The target is the S4 domain-containing protein YaaA from Eubacteriales.

Target sequence: MISFKIEGEYIKLDQLLKAASVADSGGQAKIFINAGMVTVNGEVVKQRGKKIYPGDDIMIDQTHIQVIC

Starting nanobody, numbered sequentially along the chain: EVQVVESGGGLVQPGGSLRLSCAASGFSTDGVDVHMAWYRQAPGNQHERVAIIVADGIIYYRDSVKGRFTISRDNAKNTGYLQMNSLKSEDTAVYYCATILVTRGPRRKNYKYWGQGTQVTVSS

All structures and outcomes here are computed rather than measured, and real binding may differ.

## Val102Ile

The binder's Val102, in CDR3, rests against Gly36 in a target loop. Should we worry that Val102Ile might hurt binding? Yes, binding is predicted to worsen.

The variant has no reliably modelled position on the target. Isoleucine is just one carbon larger, which suggests a close fit against the glycine.

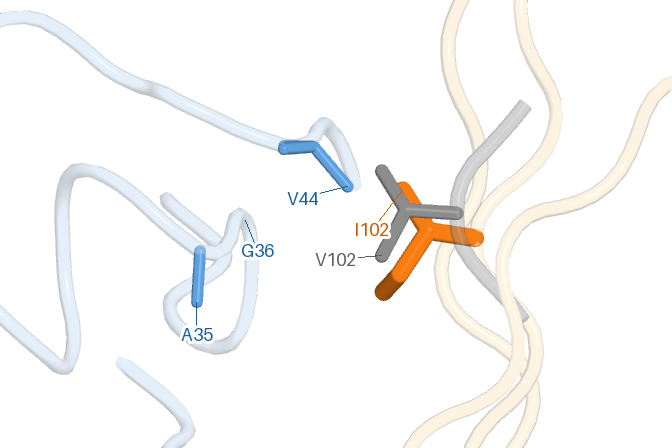
Val102Ile, with the old side chain gray, the new one orange, and target residues Ala35, Gly36 and Val44 blue. In every panel, a dashed line is a polar contact in that particular model; the text counts only contacts that most of the models share.

## Lys112Arg

Lys112 in CDR3 forms a salt bridge with the target's Asp61. Does Lys112Arg make a better, worse or equivalent binder? About equivalent, by prediction, so lysine stays.

Arginine lies against Asp61 without the salt bridge, a hint that this charge pair contributes little.

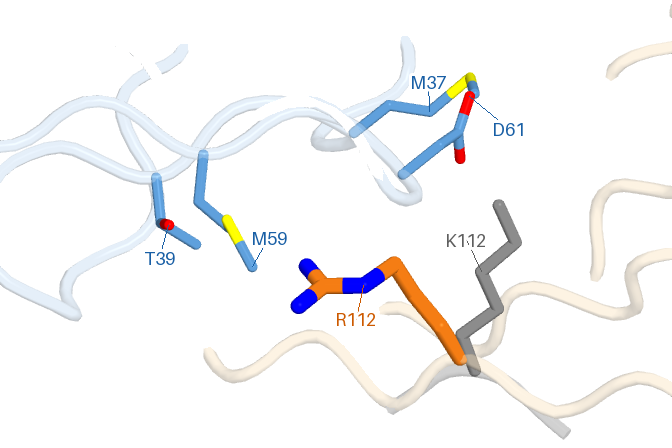
Lys112Arg beside the target's Met37, Thr39, Met59 and Asp61.

## Arg108Phe and Asn110Gly

In CDR3, Arg108 touches the target's Val44 and like-charged Lys46, while Asn110 touches Val44 and hydrogen-bonds to the Gly36 backbone. Would Arg108Phe with Asn110Gly strengthen binding? No, it is predicted to weaken greatly.

No convincing complex emerges. Glycine removes a hydrogen-bonding side chain and may loosen the loop, but either mutation could be responsible.

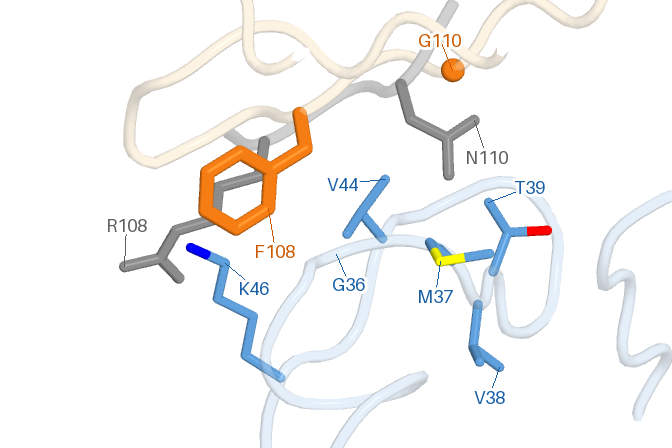
Arg108Phe and Asn110Gly with the target's Gly36 through Thr39, Val44 and Lys46.

## Tyr60Gly

Tyr60 in CDR2 leans on Gln28 of a target helix and hydrogen-bonds to it. How would a variant differing only by Tyr60Gly compare? Its predicted affinity is lower.

Its placement on the target is uncertain. Glycine has no side chain to offer Gln28 and makes the backbone more flexible, and both effects may matter.

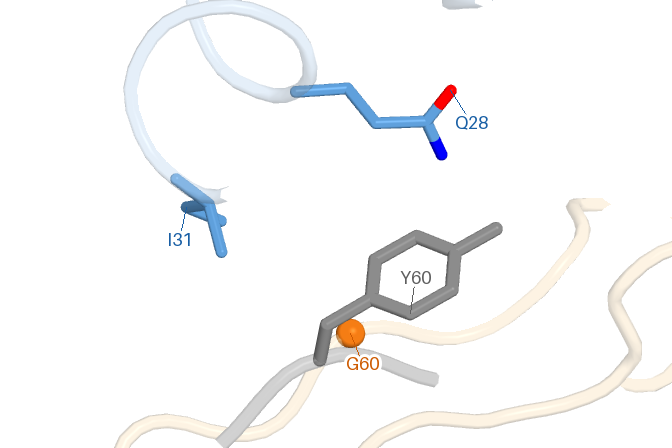
Tyr60Gly near the target's Gln28 and Ile31.

## Val102Thr

Back at the binder's contact with target Gly36, is Val102Thr tolerated without loss of affinity? No, the predicted loss is large.

There is no dependable bound structure to inspect. Threonine has nearly valine's shape but trades a methyl for a hydroxyl, which may be costly to bury here.

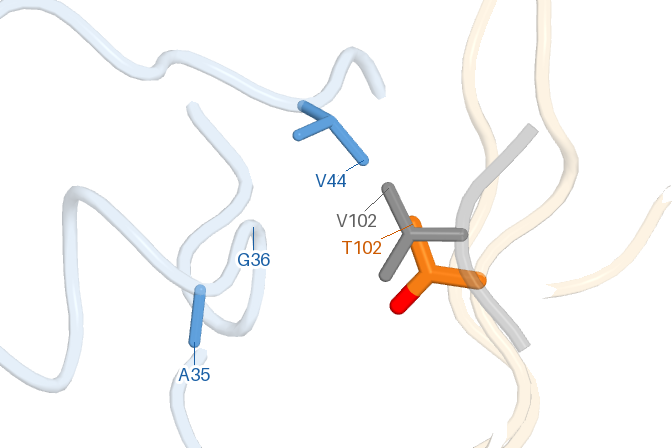
Val102Thr with the target's Ala35, Gly36 and Val44.

## Asn110Val

The binder's Asn110 bonds to the target backbone at Gly36 and touches Val44. Is there reason to fear Asn110Val? Yes, binding is expected to be far worse.

The variant cannot be placed with confidence. Valine's side chain cannot hydrogen-bond, so losing the amide's link to the target is a likely cause.

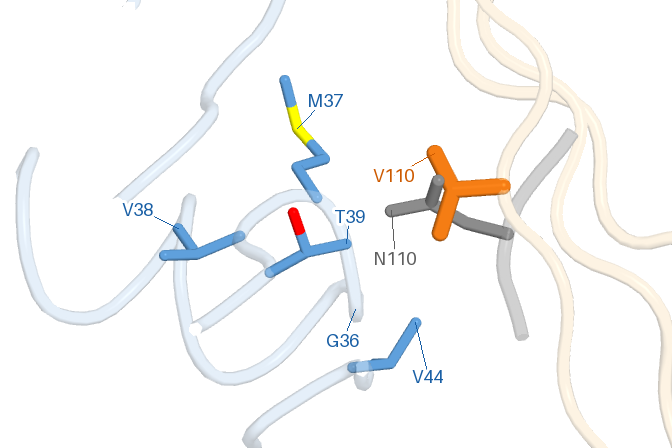
Asn110Val beside the target's Gly36 through Thr39 and Val44.

## Asn110Phe

Asn110Phe puts an aromatic ring in place of that same amide, next to the target's Gly36 and Val44. Better, worse or equivalent? Far worse, in the prediction.

Again no clear binding arrangement appears. Extra hydrophobic surface seems a poor substitute for the hydrogen bond, and the ring may also be too large.

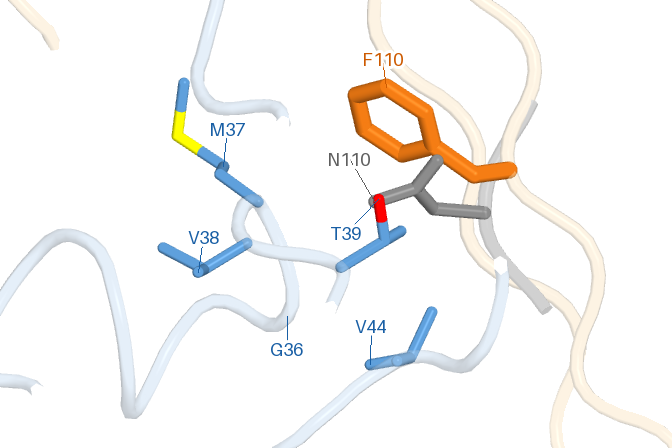
Asn110Phe beside the target's Gly36 through Thr39 and Val44.

## Ile58Lys

Ile58 in CDR2 makes a hydrophobic contact with the target's Ile31. If the binder carried Ile58Lys, would it bind more strongly? No, predicted binding stays about the same.

Lysine finds no lasting partner, so the Ile31 contact from this position looks dispensable. The starting nanobody remains the best design so far.

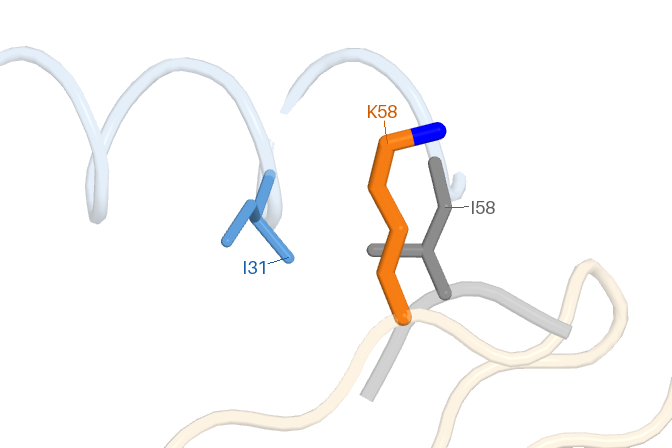
Ile58Lys next to the target's Ile31.

## Tyr60Phe

Imagine removing just the hydroxyl from the binder's Tyr60, which touches and hydrogen-bonds to target Gln28. How would Tyr60Phe compare? Its predicted affinity is higher, making it the best design so far.

Phenylalanine gives up the hydrogen bond but settles against the target's Gln28, Ile31 and Phe32, a largely hydrophobic patch that plausibly suits a plain ring. Elsewhere, the binder's His35 picks up target Met37, and its Arg108 bonds to the target backbone at Asn34 and Ala35. These gains apparently outweigh the losses: binder Val54 eases away from Ala35, Arg108 from target Lys46, and binder Lys112 loses its salt bridge.

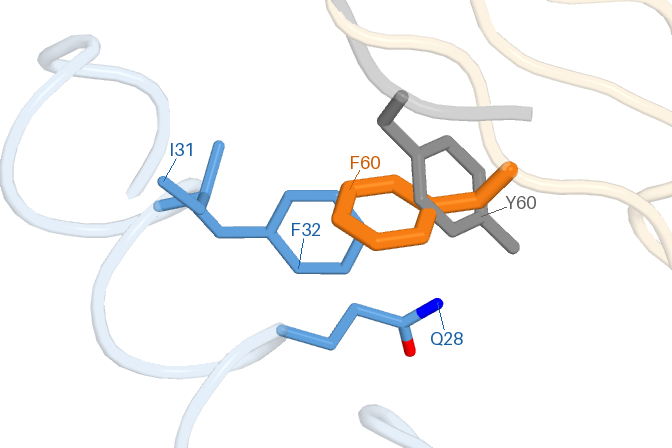
Tyr60Phe with the target's Gln28, Ile31 and Phe32.

## Val54Tyr and Lys112Ala

With Phe60 in place, Val54 in CDR2 only grazes the target's Ile31 and Ala35, and the binder's Lys112 rests on target Asp61. Are Val54Tyr and Lys112Ala tolerated together? No, predicted affinity falls sharply.

The modelled complex is too uncertain to read. Tyrosine may crowd the target helix, or alanine may be too small, and this pair cannot separate the two.

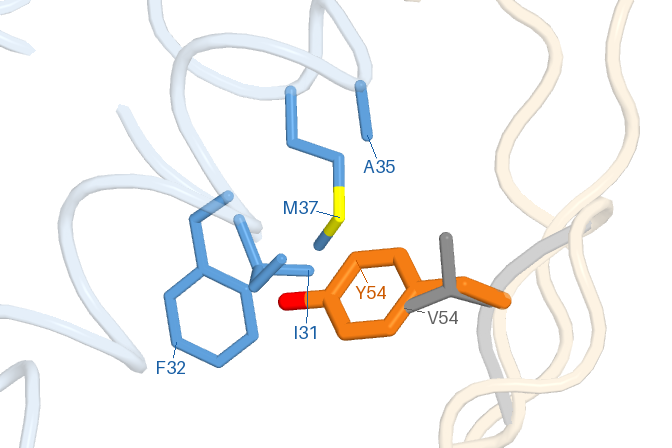
Val54Tyr, laid onto the earlier design's pose, with the target's Ile31, Phe32, Ala35 and Met37.

## Lys112Val

Lys112Val alone removes the binder's positive charge lying against target Asp61. Should that worry us? No, it is predicted to enhance binding, and it joins Phe60 in the best design so far.

Valine hardly reaches Asp61, but the binder's Asn110 gains a hydrogen bond to the backbone of target Met37. A short, branched side chain may steady CDR3, helping indirectly.

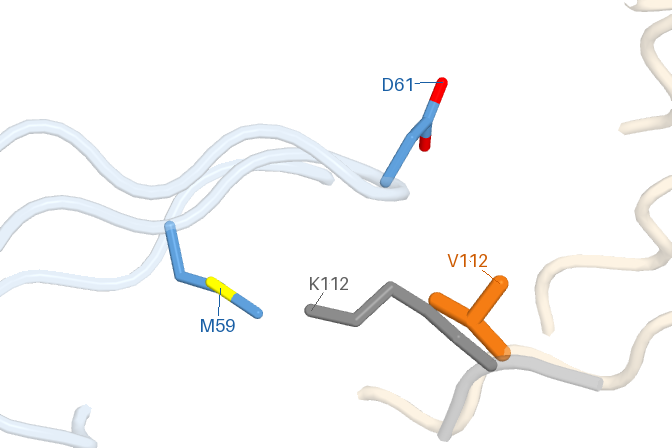
Lys112Val near the target's Met59 and Asp61.

## His35Val and Arg108Tyr

His35 in CDR1 touches the target's Ala35 and Met37 and bonds to the Ala35 backbone. The binder's Arg108 bonds to the target backbone at Asn34 and Ala35 and, in this design, touches Val44 and Lys46. Is His35Val with Arg108Tyr better, worse or equivalent? Worse, by prediction.

Tyrosine keeps the Val44 and Lys46 contacts, while valine only brushes Ala35 and Met37. Both positions lose their backbone hydrogen bonds, which probably costs more than the binder recovers through Val54's packing and a salt bridge from Arg49.

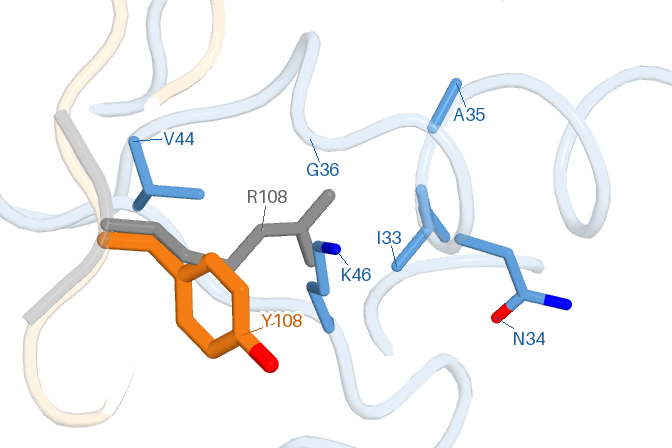
Arg108Tyr with the target's Ile33 through Gly36, Val44 and Lys46.

## Ile58Val and Asn110Phe

The binder's Ile58 touches target Ile31, and its Asn110 now bonds to the target backbone at Gly36 and Met37 while touching Val44. Would Ile58Val with Asn110Phe tighten binding? No, it is expected to be much weaker.

No trustworthy complex results. Asn110Phe is the likelier cause, since it is very damaging alone in the starting design, where position 58 accepts even lysine.

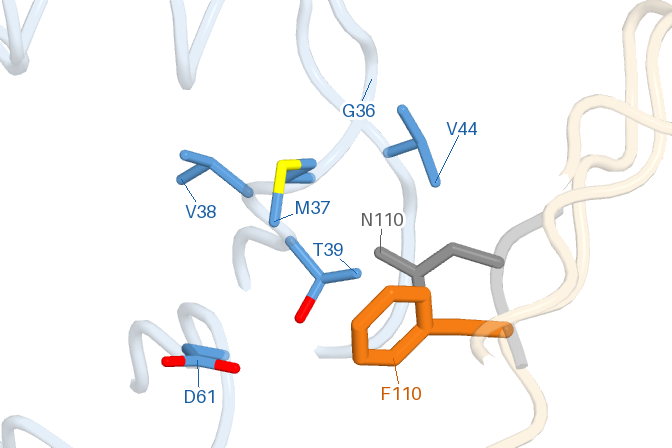
Asn110Phe with the target's Gly36 through Thr39, Val44 and Asp61.

## Ile100Tyr and Gly105Gln

In CDR3, Ile100 skims the target's Met37 and Asp61, and Gly105 has no consistent contact. How would a variant with Ile100Tyr and Gly105Gln compare with the best design so far? Its computed affinity is lower.

Tyrosine meets both target residues and hydrogen-bonds to Asp61, while glutamine finds no partner. In the binder's framework, Arg49 gains a salt bridge to Asp61 and Trp114 loses its contact there. These contacts do not explain the decline.

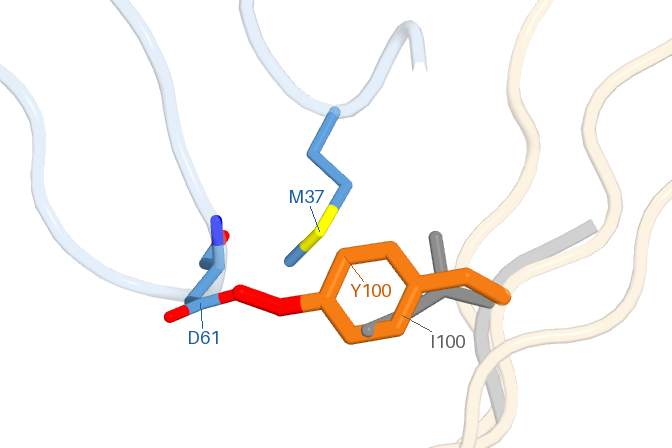
Ile100Tyr beside the target's Met37 and Asp61.

## Phe60Ser and Arg108Pro

The binder's Phe60 covers the target's Gln28, Ile31 and Phe32. Its Arg108 bonds to the target backbone at Asn34 and Ala35 and touches Val44 and Lys46. Are Phe60Ser and Arg108Pro tolerated? Yes, and predicted affinity even improves, so both are carried forward.

Serine hydrogen-bonds to Gln28, and proline keeps the Val44 contact. The binder's Arg49 regains its salt bridge to target Asp61 and its Val54 returns to Ala35, though binder His35 and Ile52 lose touch with target Met37 and Phe32, respectively. Proline may stiffen CDR3 and relieve repulsion from Lys46, but neither mutation can be credited alone.

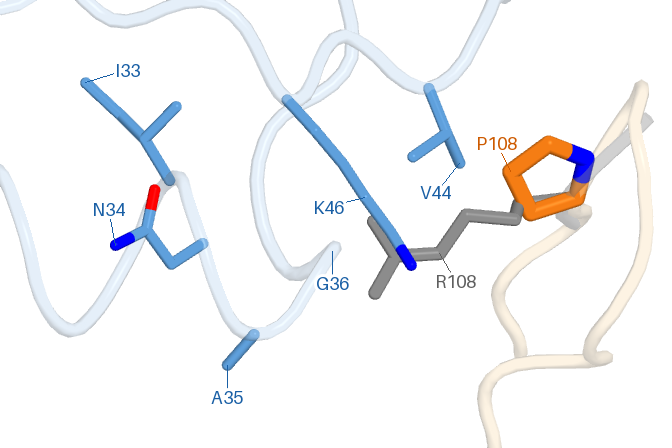
Arg108Pro with the target's Ile33 through Gly36, Val44 and Lys46.

## Ser60His

The binder's Ser60 now hydrogen-bonds to target Gln28. Should we be concerned about Ser60His? Yes, binding is predicted to worsen, so serine stays.

Histidine keeps a bond to Gln28 and adds packing against it and target Ile31, so the contacts offer no clear explanation. Partly burying a polar ring may carry a cost.

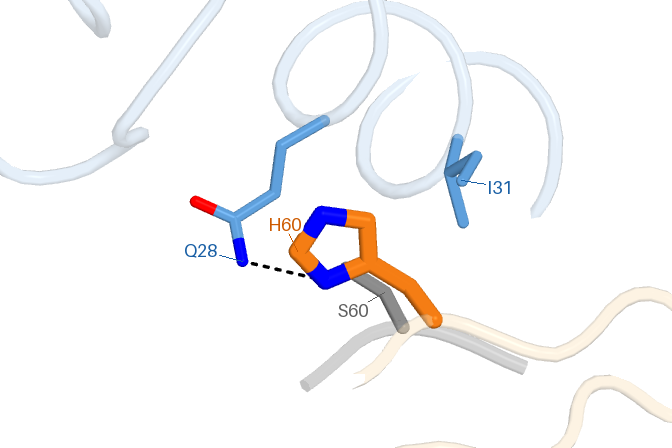
Ser60His near the target's Gln28 and Ile31.

## Tyr61Thr and Val102Gln

Tyr61 in CDR2 lightly brushes the target's Asp24 and Gln28, and Val102 in CDR3 still sits on target Gly36. Does Tyr61Thr with Val102Gln give a better, worse or equivalent binder? A far worse one, according to the prediction.

Threonine makes no stable contact, while glutamine bonds to the target backbone at Ala35 and Gly36. Despite other gains, including a salt bridge from binder Arg62 to target Asp24, the binder's His35 loses its hold on Ala35 and its Ile100 leaves target Met37. The longer, polar glutamine may displace these neighbors, although Tyr61Thr could also contribute.

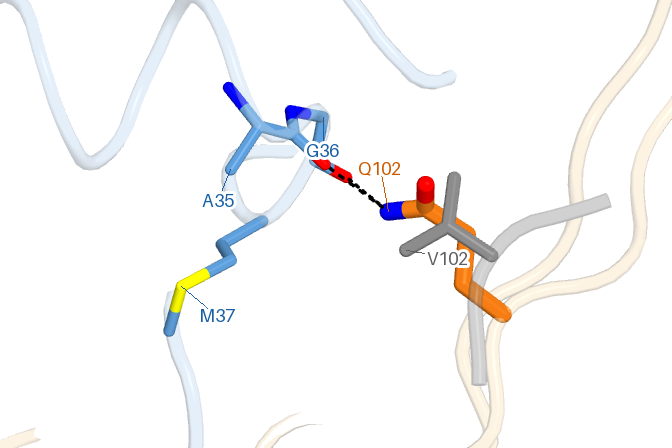
Val102Gln with the target's Ala35, Gly36 and Met37.

## What this target wants

The best design overall carries Tyr60Ser, Arg108Pro and Lys112Val, and is predicted to bind far better than the start.

Final sequence: EVQVVESGGGLVQPGGSLRLSCAASGFSTDGVDVHMAWYRQAPGNQHERVAIIVADGIISYRDSVKGRFTISRDNAKNTGYLQMNSLKSEDTAVYYCATILVTRGPRPKNYVYWGQGTQVTVSS

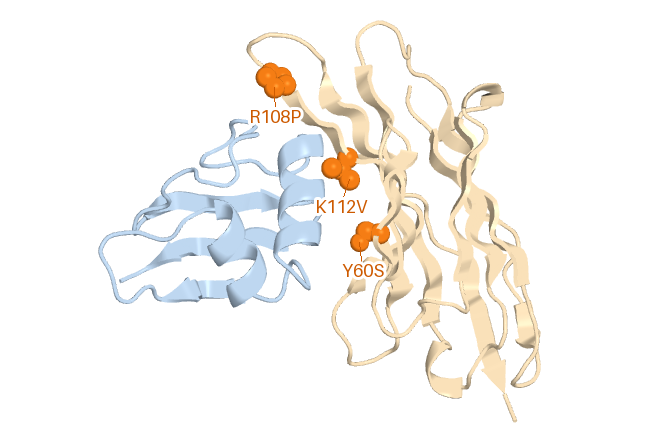
The final complex, with the target pale blue, the binder pale orange and side chains that differ from the start as orange spheres.

The predictions favor a close fit to the target's stretch from Ala35 to Met37. On the binder, that means the small amide of Asn110 for backbone hydrogen bonds, a compact, nonpolar Val102 against Gly36, and probably His35 bonding to Ala35. Framework residues Tyr39, Arg49 and Trp114 surround target Asp61, though no variant tests them.

At binder position 60, the predictions favor a side chain that meets target Gln28: phenylalanine over tyrosine and, alongside Pro108, serine over histidine. Neither 108 nor 112 appears to need a positive charge, with proline and valine serving well, and position 58 seems permissive.

They argue against glycine at 60, larger or polar residues at 102, and hydrophobic replacements at 110. Tyrosine at 54 or 100 is also suspect, though each is tested only alongside another mutation.